Designing a minibinder for a cyanobacterial GAF domain protein

The target is a GAF domain-containing protein from Cyanophyceae, and the sequence shown may be one domain of it. Its site spans helices and strands, mixing hydrophobic patches with charged side chains.

Target sequence: MNNIHNSVNFDTPFIKSYLAILKNKKVVNHRDRTRKIIQEATEELASSFNGIPSNIDDVFIGLKNHLRKNPKILGSAFAFSPEIMCSCPFVLRDVNKFVSKDIADTLMYSNTVWYEVPVKQRKPIWSVPYFDIGKSGEDILLTTYSVPLFSRDSHIFGVVISDLLLARLEDIQKIE

Starting binder, 64 residues: MSRIPLKTKEEYVEFLELLVEFGPDDPEEDPPELIEQVKRALEALYDKFGGEAVEEVLEILRRR

Computed backbone of the complex, before any changes:
């Protein structure tokens, strides 16, 4: 019987077996310390919200202070549950300044991996690395730490997030 | 969320290496989202460069 590999099947058992091989090589995770710092800072920011914020300007101030204290964070947001308000205040680091905007104006944020997954799982989580478009239109690779916020009746009223830049693809293309 | 803008085999090597580094040390704890992202990357690599390129990229990662 011929075992022909012409039809590709990247099923879950194959991928898990392959990942197990790579992890047995003791691949060093150079980003563990940075992720722990961002995780702790984001949880501290999340704990500062004591219920649904009544003043959006205070949310933007809080996000800006969070970025100021944590230079490794590319951006941070407070995503409101759309059932309460369709709003996602966002602050982004742009060179030596911060840019504030509500990304709900241009993005269905409730469909993103950094909102949908933590809401469904009801716990803080790092997103799988994902691609996005940077400020200058360049392709960037991100991961996002998300902390869902619970009201006293266990209803999620928002998600606090922080972005970590993993790579800019133009830098990869300039290898060496 | 399904867009993979990678254009070269080297970019696929770097991306797959990041996915491995990002995941937990115990492969039994890999989240479904990570498995799916690896799958999408390998499918995109196959579609763009064919099966020999997939084998080459996987072997490069195994050797690192």
């Amino acid at each position: 019987m011929n075992n022909i590999h012409n039809s590709v099947n990247f099923d879950t058992p194959f991928i898990k077996s392959y990942l197990a091989i790579l992890k047995n090589k003791k691949v060093v995770n150079h980003r563990d310390r940075t992720r722990k710092i961002i995780q702790e800072a984001t949880e501290e920011l999340a704990s500062s919200f004591n219920g649904i914020p009544s003043n959006i300007d205070d949310v933007f101030i809080g996000l800006k202070n969070h970025l100021r204290k944590n230079p490794k964070i590319l951006g941070s947001a407070f995503a409101f549950s759309p059932e309460i308000m369709c709003s996602c205040p966002f602050v982004l680091r742009d060179v030596n300044k911060f840019v504030s905007k509500d990304i709900a104006d241009t993005l269905m944020y409730s469909n993103t991996v950094w909102y949908e997954v933590p809401v469904k799982q009801r716990k803080p989580i790092w997103s799988v690395p994902y691609f996005d478009i940077g400020k200058s239109g360049e392709d960037i690779l991100l991961t996002t730490y998300s902390v869902p916020l619970f009201s006293r009746d266990s209803h999620i009223f928002g998600v606090v997030i922080s972005d970590l830049l993993l790579a800019r693809l133009e830098d990869i293309q300039k290898i060496e | 969320m399904s867009r993979i803008p990678l254009k070269t085999k080297e970019e696929y090597v770097e991306f797959l290496e990041l996915l491995v580094e990002f995941g937990p040390d115990d492969p039994e704890e890999d989240p479904p989202e990570l498995i799916e992202q690896v799958k999408r990357a390998l499918e995109a690599l196959y579609d763009k460069f064919g099966g020999e390129a997939v084998e080459e990229v996987l072997e490069i990662l195994r050797r690192r």

All structures and shifts in binding here come from computation, with no measurement to confirm them. Each round alters the working design, the best so far. Target residues are labelled as such; all others are the binder's.

1. What follows from arginine in place of Phe22 and tyrosine in place of Arg64? Phe22, in helix 1, rests against target Arg35, Pro129 and Thr143; the terminal Arg64 grazes target Lys25. Result: The variant underperforms in silico. It has no reliable pose, and the round cannot separate the two changes.

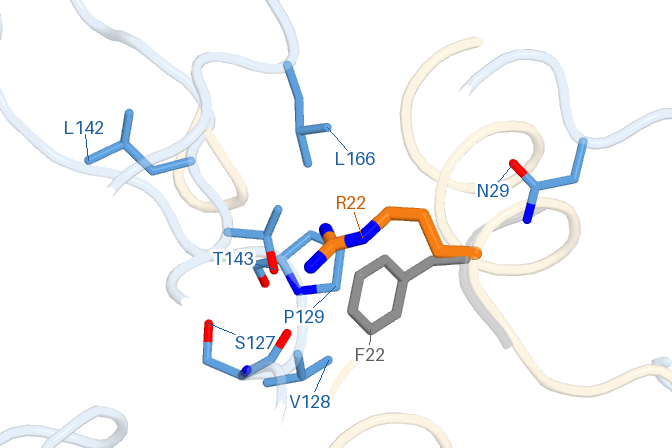
Arginine (orange) in place of Phe22 (gray), overlaid on the earlier pose near target Pro129 and Thr143 (blue). The close-ups each come from a single predicted structure, whose polar contacts are dashed; the description keeps to bonds found in a majority of the models.

2. What does tyrosine in place of Arg64, beside target Lys25, do alone? Result: Predicted affinity is about the same. Tyr64 makes a backbone hydrogen bond with target Lys25, and the pose shifts. This points to Arg22 as the earlier liability.

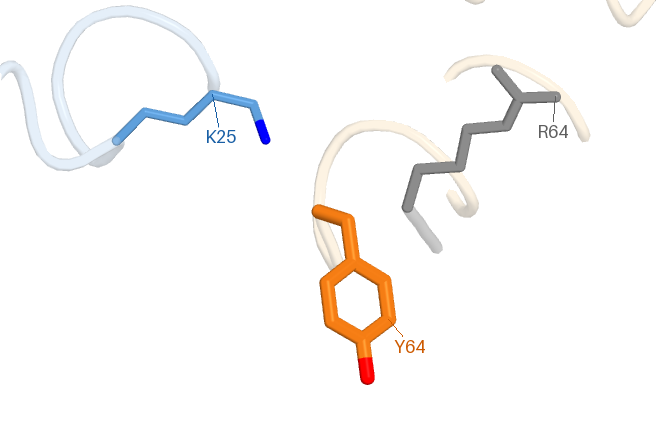
Tyrosine in place of Arg64, beside target Lys25.

3. How does lysine fare in place of Arg62, a helix 3 residue with a backbone hydrogen bond to target Lys25? Result: The variant is a comparable predicted binder, and the starting design stays. Lys62 lies against target Tyr18 instead, perhaps an even trade.

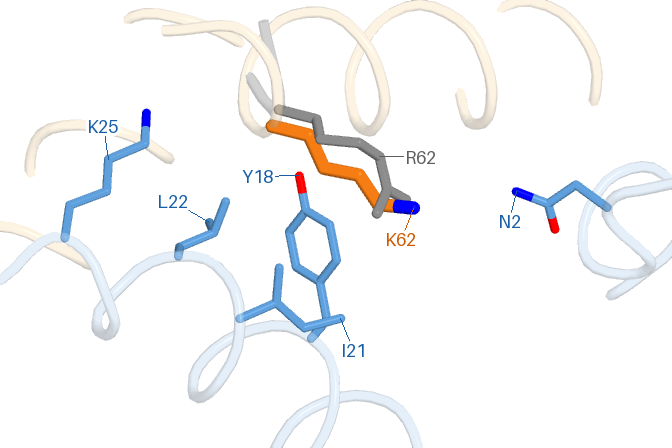
Lysine in place of Arg62, near target Tyr18 and Lys25.

4. What about valine in place of Phe22 and isoleucine in place of Arg62, which meet the target's Pro129 patch and Lys25 respectively? Result: Predicted affinity decreases. No dependable pose emerges; losing the aromatic ring may matter, but neither change is isolated.

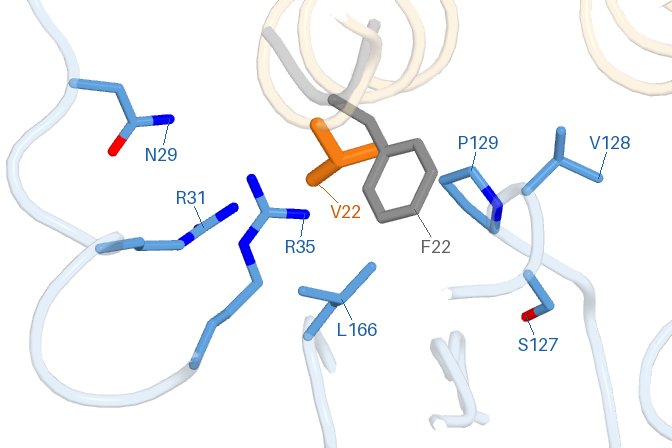
Valine in place of Phe22, near target Arg35 and Pro129.

5. What happens with arginine in place of Glu10 and phenylalanine in place of Leu18, both in helix 1? Glu10 has no lasting contact, and Leu18 only brushes target Arg31 and Leu141. Result: The variant outperforms in silico by a wide margin and becomes the working design. Phe18 nestles against target Arg31, Leu141, Leu166 and Ala167, while Arg10 skims target Ile175 and Glu176. Fuller hydrophobic packing and a better charge match could both contribute.

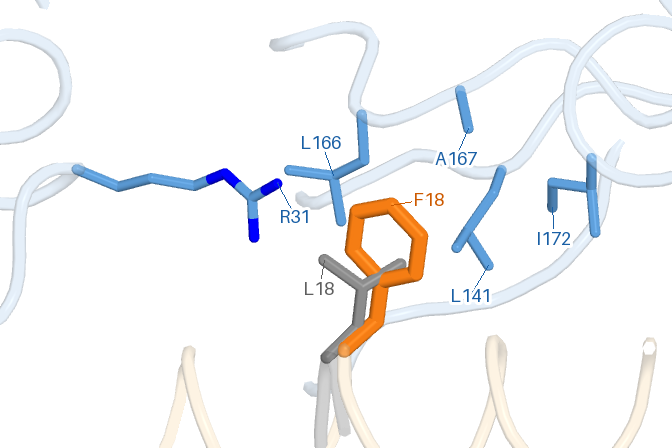
Phenylalanine in place of Leu18, near target Leu141, Leu166 and Ala167.

6. How does this design respond to arginine in place of Phe22, which contacts target Arg35, Pro129 and Thr143? Result: It becomes far less likely to bind, by the model. Arg22 forms a salt bridge with target Asp32 but sits near target Arg35. Repulsion and lost aromatic packing probably outweigh the bridge.

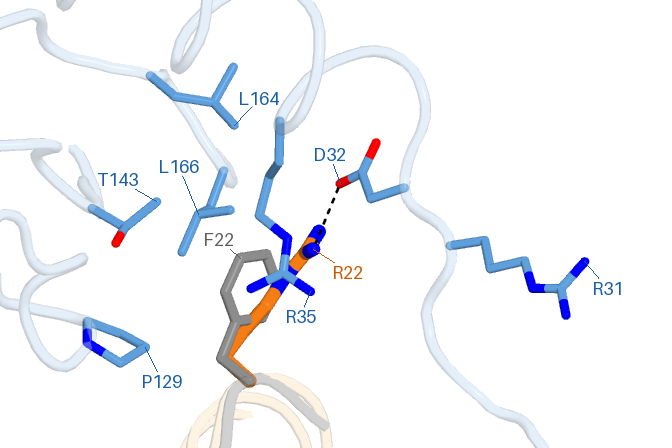
Arginine in place of Phe22, near target Asp32 and Arg35.

7. What comes of valine in place of Arg3 and asparagine in place of Val54? Arg3, in the opening loop, touches target Ile133 and pairs with target Asp139; Val54, in helix 3, meets target Phe10. Result: Predicted affinity decreases sharply. No trustworthy pose is found, and losing either the charge or the hydrophobic contact could be responsible.

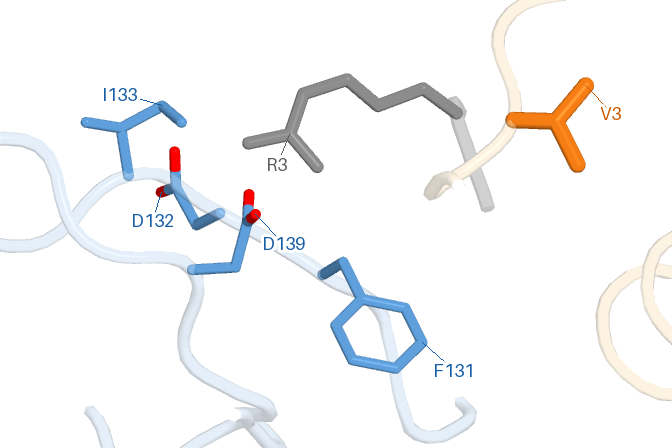
Valine in place of Arg3, overlaid on the earlier pose near target Ile133 and Asp139.

8. What is the effect of aspartate in place of Leu6, a loop residue leaning on target Phe131? Result: This is a much poorer predicted binder. Its placement is uncertain, but a carboxylate likely suits that aromatic surface badly.

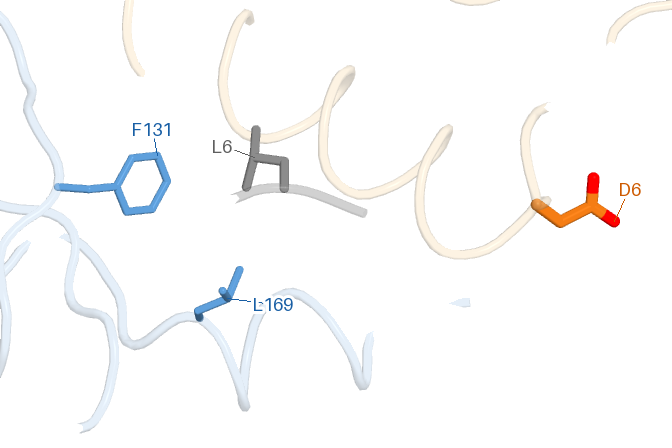
Aspartate in place of Leu6, overlaid on the earlier pose near target Phe131 and Leu169.

9. How does tyrosine do in place of Phe15, which lies in helix 1 against target Phe131 and Leu141? Result: Predicted affinity increases, and the change is kept. Tyr15 retains both contacts, packs against target Pro129 and hydrogen bonds to its backbone. The hydroxyl seems to add a polar anchor without sacrificing the ring's fit.

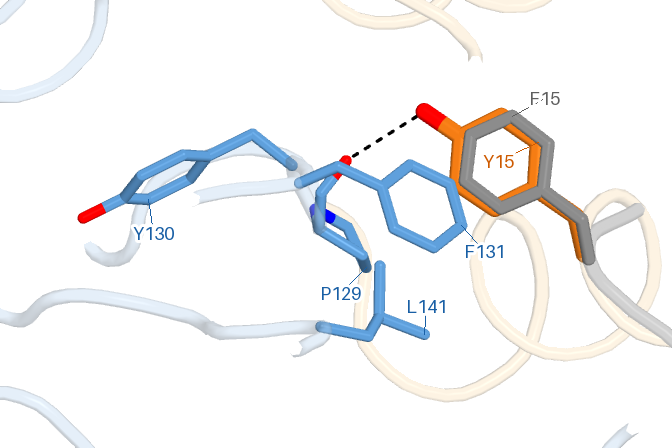
Tyrosine in place of Phe15, near target Pro129, Phe131 and Leu141.

10. What about leucine in place of Arg3? The arginine touches target Ile133, bonds to the backbone of target Asp132 and pairs with target Asp139. Result: The variant underperforms heavily in silico. Leu3 merely grazes target Phe131, and a neutral side chain presumably offers these aspartates little.

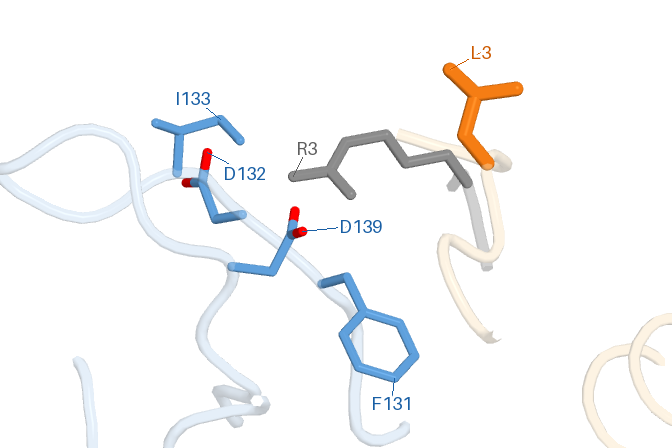
Leucine in place of Arg3, near target Asp132 and Asp139.

11. What happens with tryptophan in place of Phe22, now resting on target Arg35 and Leu166? Result: The variant is a better predicted binder and becomes the working design. Trp22 packs against target Arg31, Thr34, Leu164 and Leu166, with a backbone hydrogen bond to target Arg35. Neighbouring Glu21 and Gly23 gain backbone hydrogen bonds too, suggesting that the larger ring seats this whole segment more snugly.

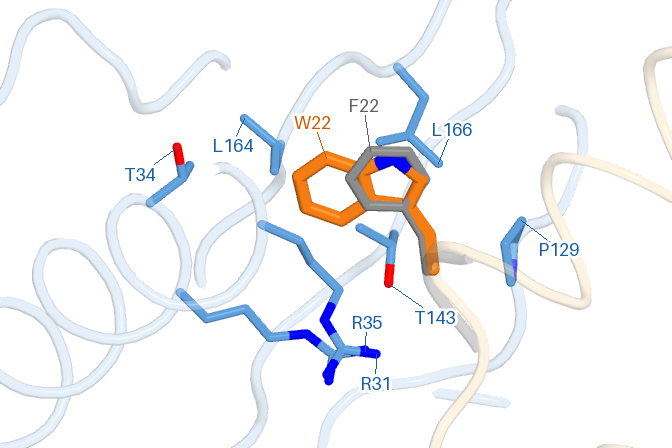
Tryptophan in place of Phe22, near target Thr34, Leu164 and Leu166.

12. What follows from alanine in place of Phe18 and phenylalanine in place of Trp22? Phe18 covers target Leu141, Leu166 and Ala167, and Trp22 holds the contacts just described. Result: Predicted affinity decreases greatly. Ala18 hardly reaches the target, and Phe22 misses target Thr34 and Leu164. Both probably cost packing, though the alanine's share is not isolated.

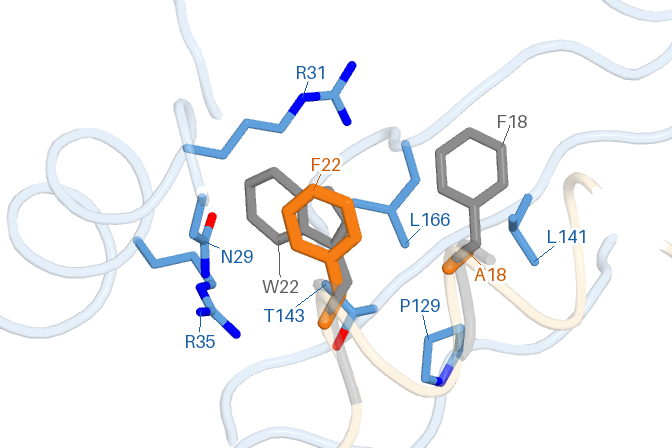
Alanine in place of Phe18 and phenylalanine in place of Trp22, near target Arg35, Leu141 and Leu166.

13. How does arginine fare in place of Ile35, which sits in helix 2 against target Thr12, Ile15 and Lys16? Result: By the model, the variant is much less likely to bind. Arg35 still touches target Ile15 and Lys16, but its positive charge probably repels that lysine.

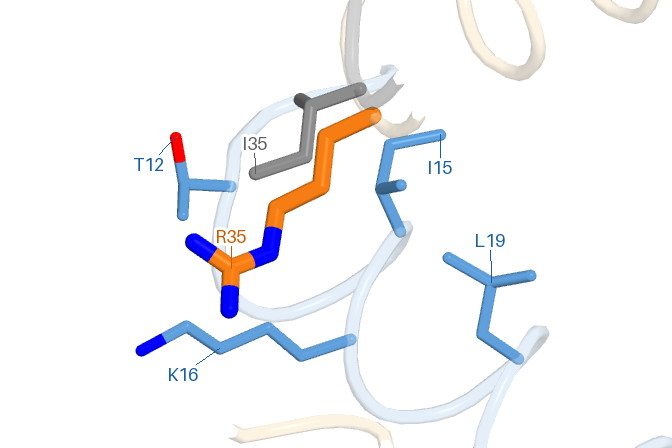
Arginine in place of Ile35, near target Ile15 and Lys16.

14. What does lysine do in place of Arg3, the partner of target Ile133 and Asp139? Result: Predicted affinity holds about level, and Arg3 stays. Lys3 only brushes target Phe131 and shows no salt bridge. Given the leucine result, positive charge near the aspartates may matter more than a specific pairing.

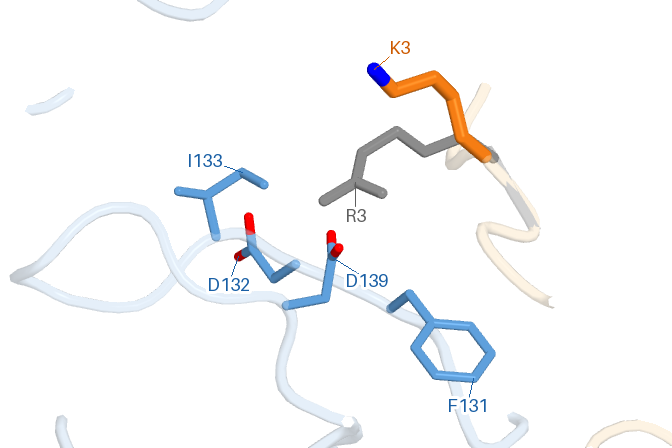
Lysine in place of Arg3, near target Phe131 and Asp139.

15. What comes of phenylalanine in place of Leu19, a helix 1 residue touching target Pro129? Result: The variant is a far poorer predicted binder. Phe19 still meets that proline, but Tyr15 and Gly23 lose their hydrogen bonds to the target. The bulkier ring may push its neighbours out of position.

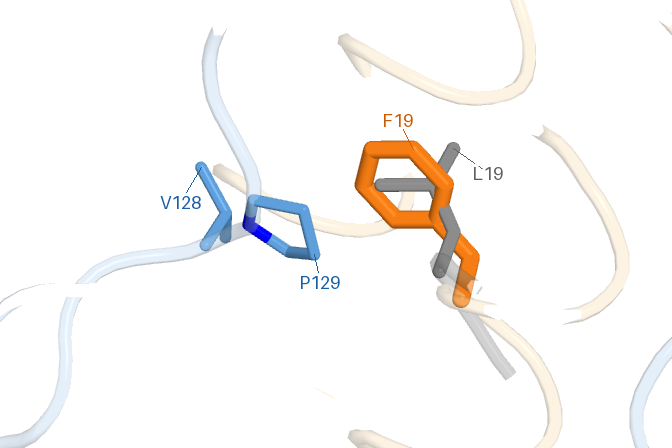
Phenylalanine in place of Leu19, near target Val128 and Pro129.

16. What is the effect of lysine in place of Glu17, which forms a salt bridge from helix 1 to target Lys26? Result: The two designs perform alike in silico, so Glu17 remains. Lys17 finds no stable partner; the bridge apparently contributes little.

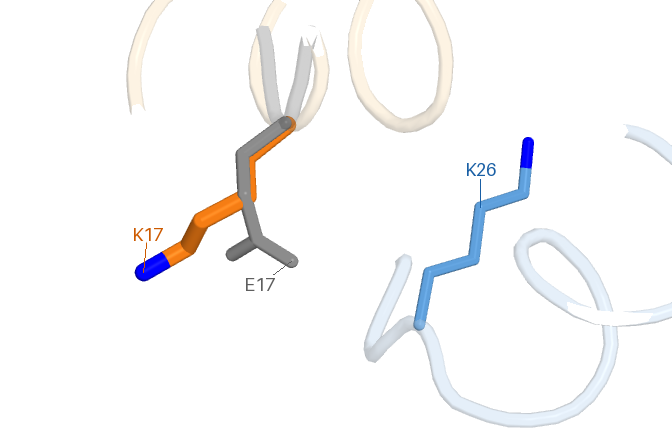
Lysine in place of Glu17, near target Lys26.

17. How does valine do in place of Tyr46, which lies in helix 2 against target Val8 and Phe10? Result: Predicted affinity scarcely moves, and the change is not kept. Val46 makes both contacts, so a small hydrophobic group seems sufficient.

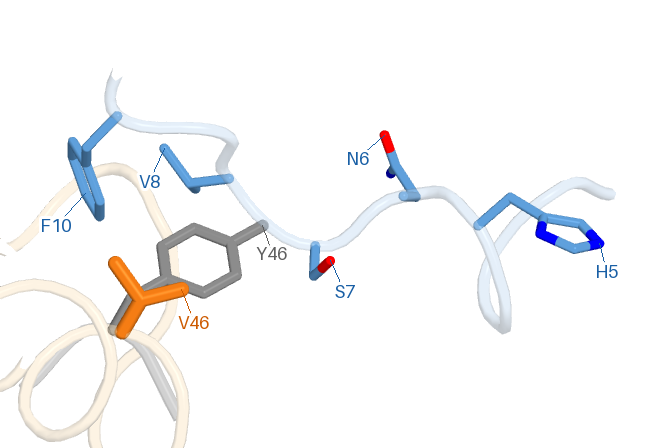
Valine in place of Tyr46, near target Val8 and Phe10.

18. What about glycine in place of Tyr15, which engages target Pro129, Phe131 and Leu141? Result: The variant underperforms severely in silico. No convincing pose remains, probably because glycine removes both ring and hydroxyl and may also loosen the helix.

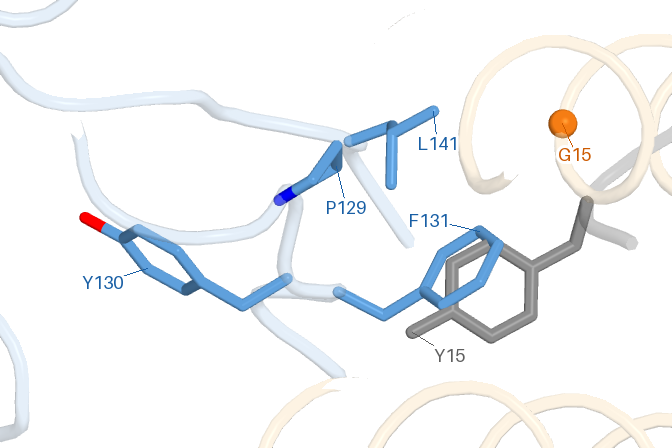
Glycine in place of Tyr15, near target Pro129, Phe131 and Leu141.

19. What happens with phenylalanine in place of Glu21 and tryptophan in place of Glu43? Glu21, in helix 1, has a backbone hydrogen bond with target Arg31; Glu43, in helix 2, touches target Phe10. Result: Predicted affinity decreases steeply. Phe21 loses the bond and only skims target Leu22, Lys23, Val27 and Asn29, while Trp43 stays on target Phe10. The lost bond may contribute, but either change could be responsible.

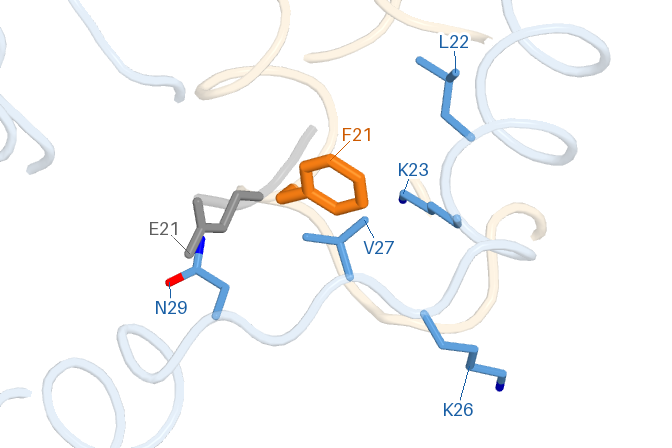
Phenylalanine in place of Glu21, near target Leu22, Lys23 and Asn29.

The best design carries arginine in place of Glu10, tyrosine in place of Phe15, phenylalanine in place of Leu18 and tryptophan in place of Phe22. It is a far better predicted binder than the start, with a confidently modelled interface.

Final sequence: MSRIPLKTKREYVEYLEFLVEWGPDDPEEDPPELIEQVKRALEALYDKFGGEAVEEVLEILRRR

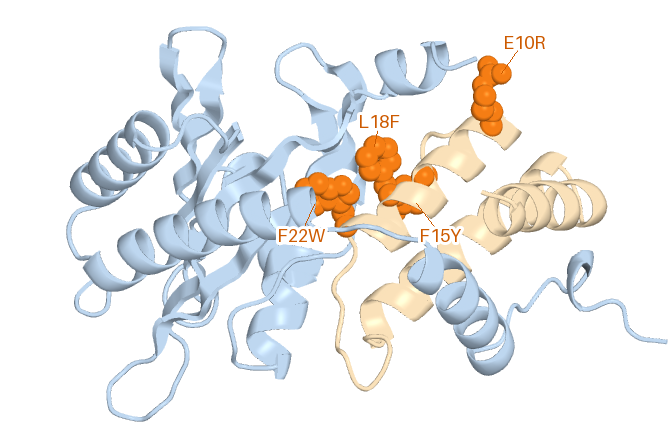
The final complex, with the target pale blue, the binder pale orange and side chains that differ from the start as orange spheres.

The predictions favor an aromatic face on helix 1: tyrosine at 15 to reach the backbone of target Pro129, tryptophan at 22 against target Leu164 and Leu166, and probably phenylalanine at 18, although its gain comes jointly with Arg10. Around this core they favor a positive residue at 3 near target Asp139, leucine at 6 and 19, and isoleucine at 35 against the target helix bearing Ile15. Positions 17, 46, 62 and 64 tolerate the single changes tried.

The predictions argue against shrinking the aromatic anchors, crowding position 19 with a ring, removing the charge at 3 or putting an acid at 6. They also disfavor arginine at 22 or 35, where the target already presents a positive charge.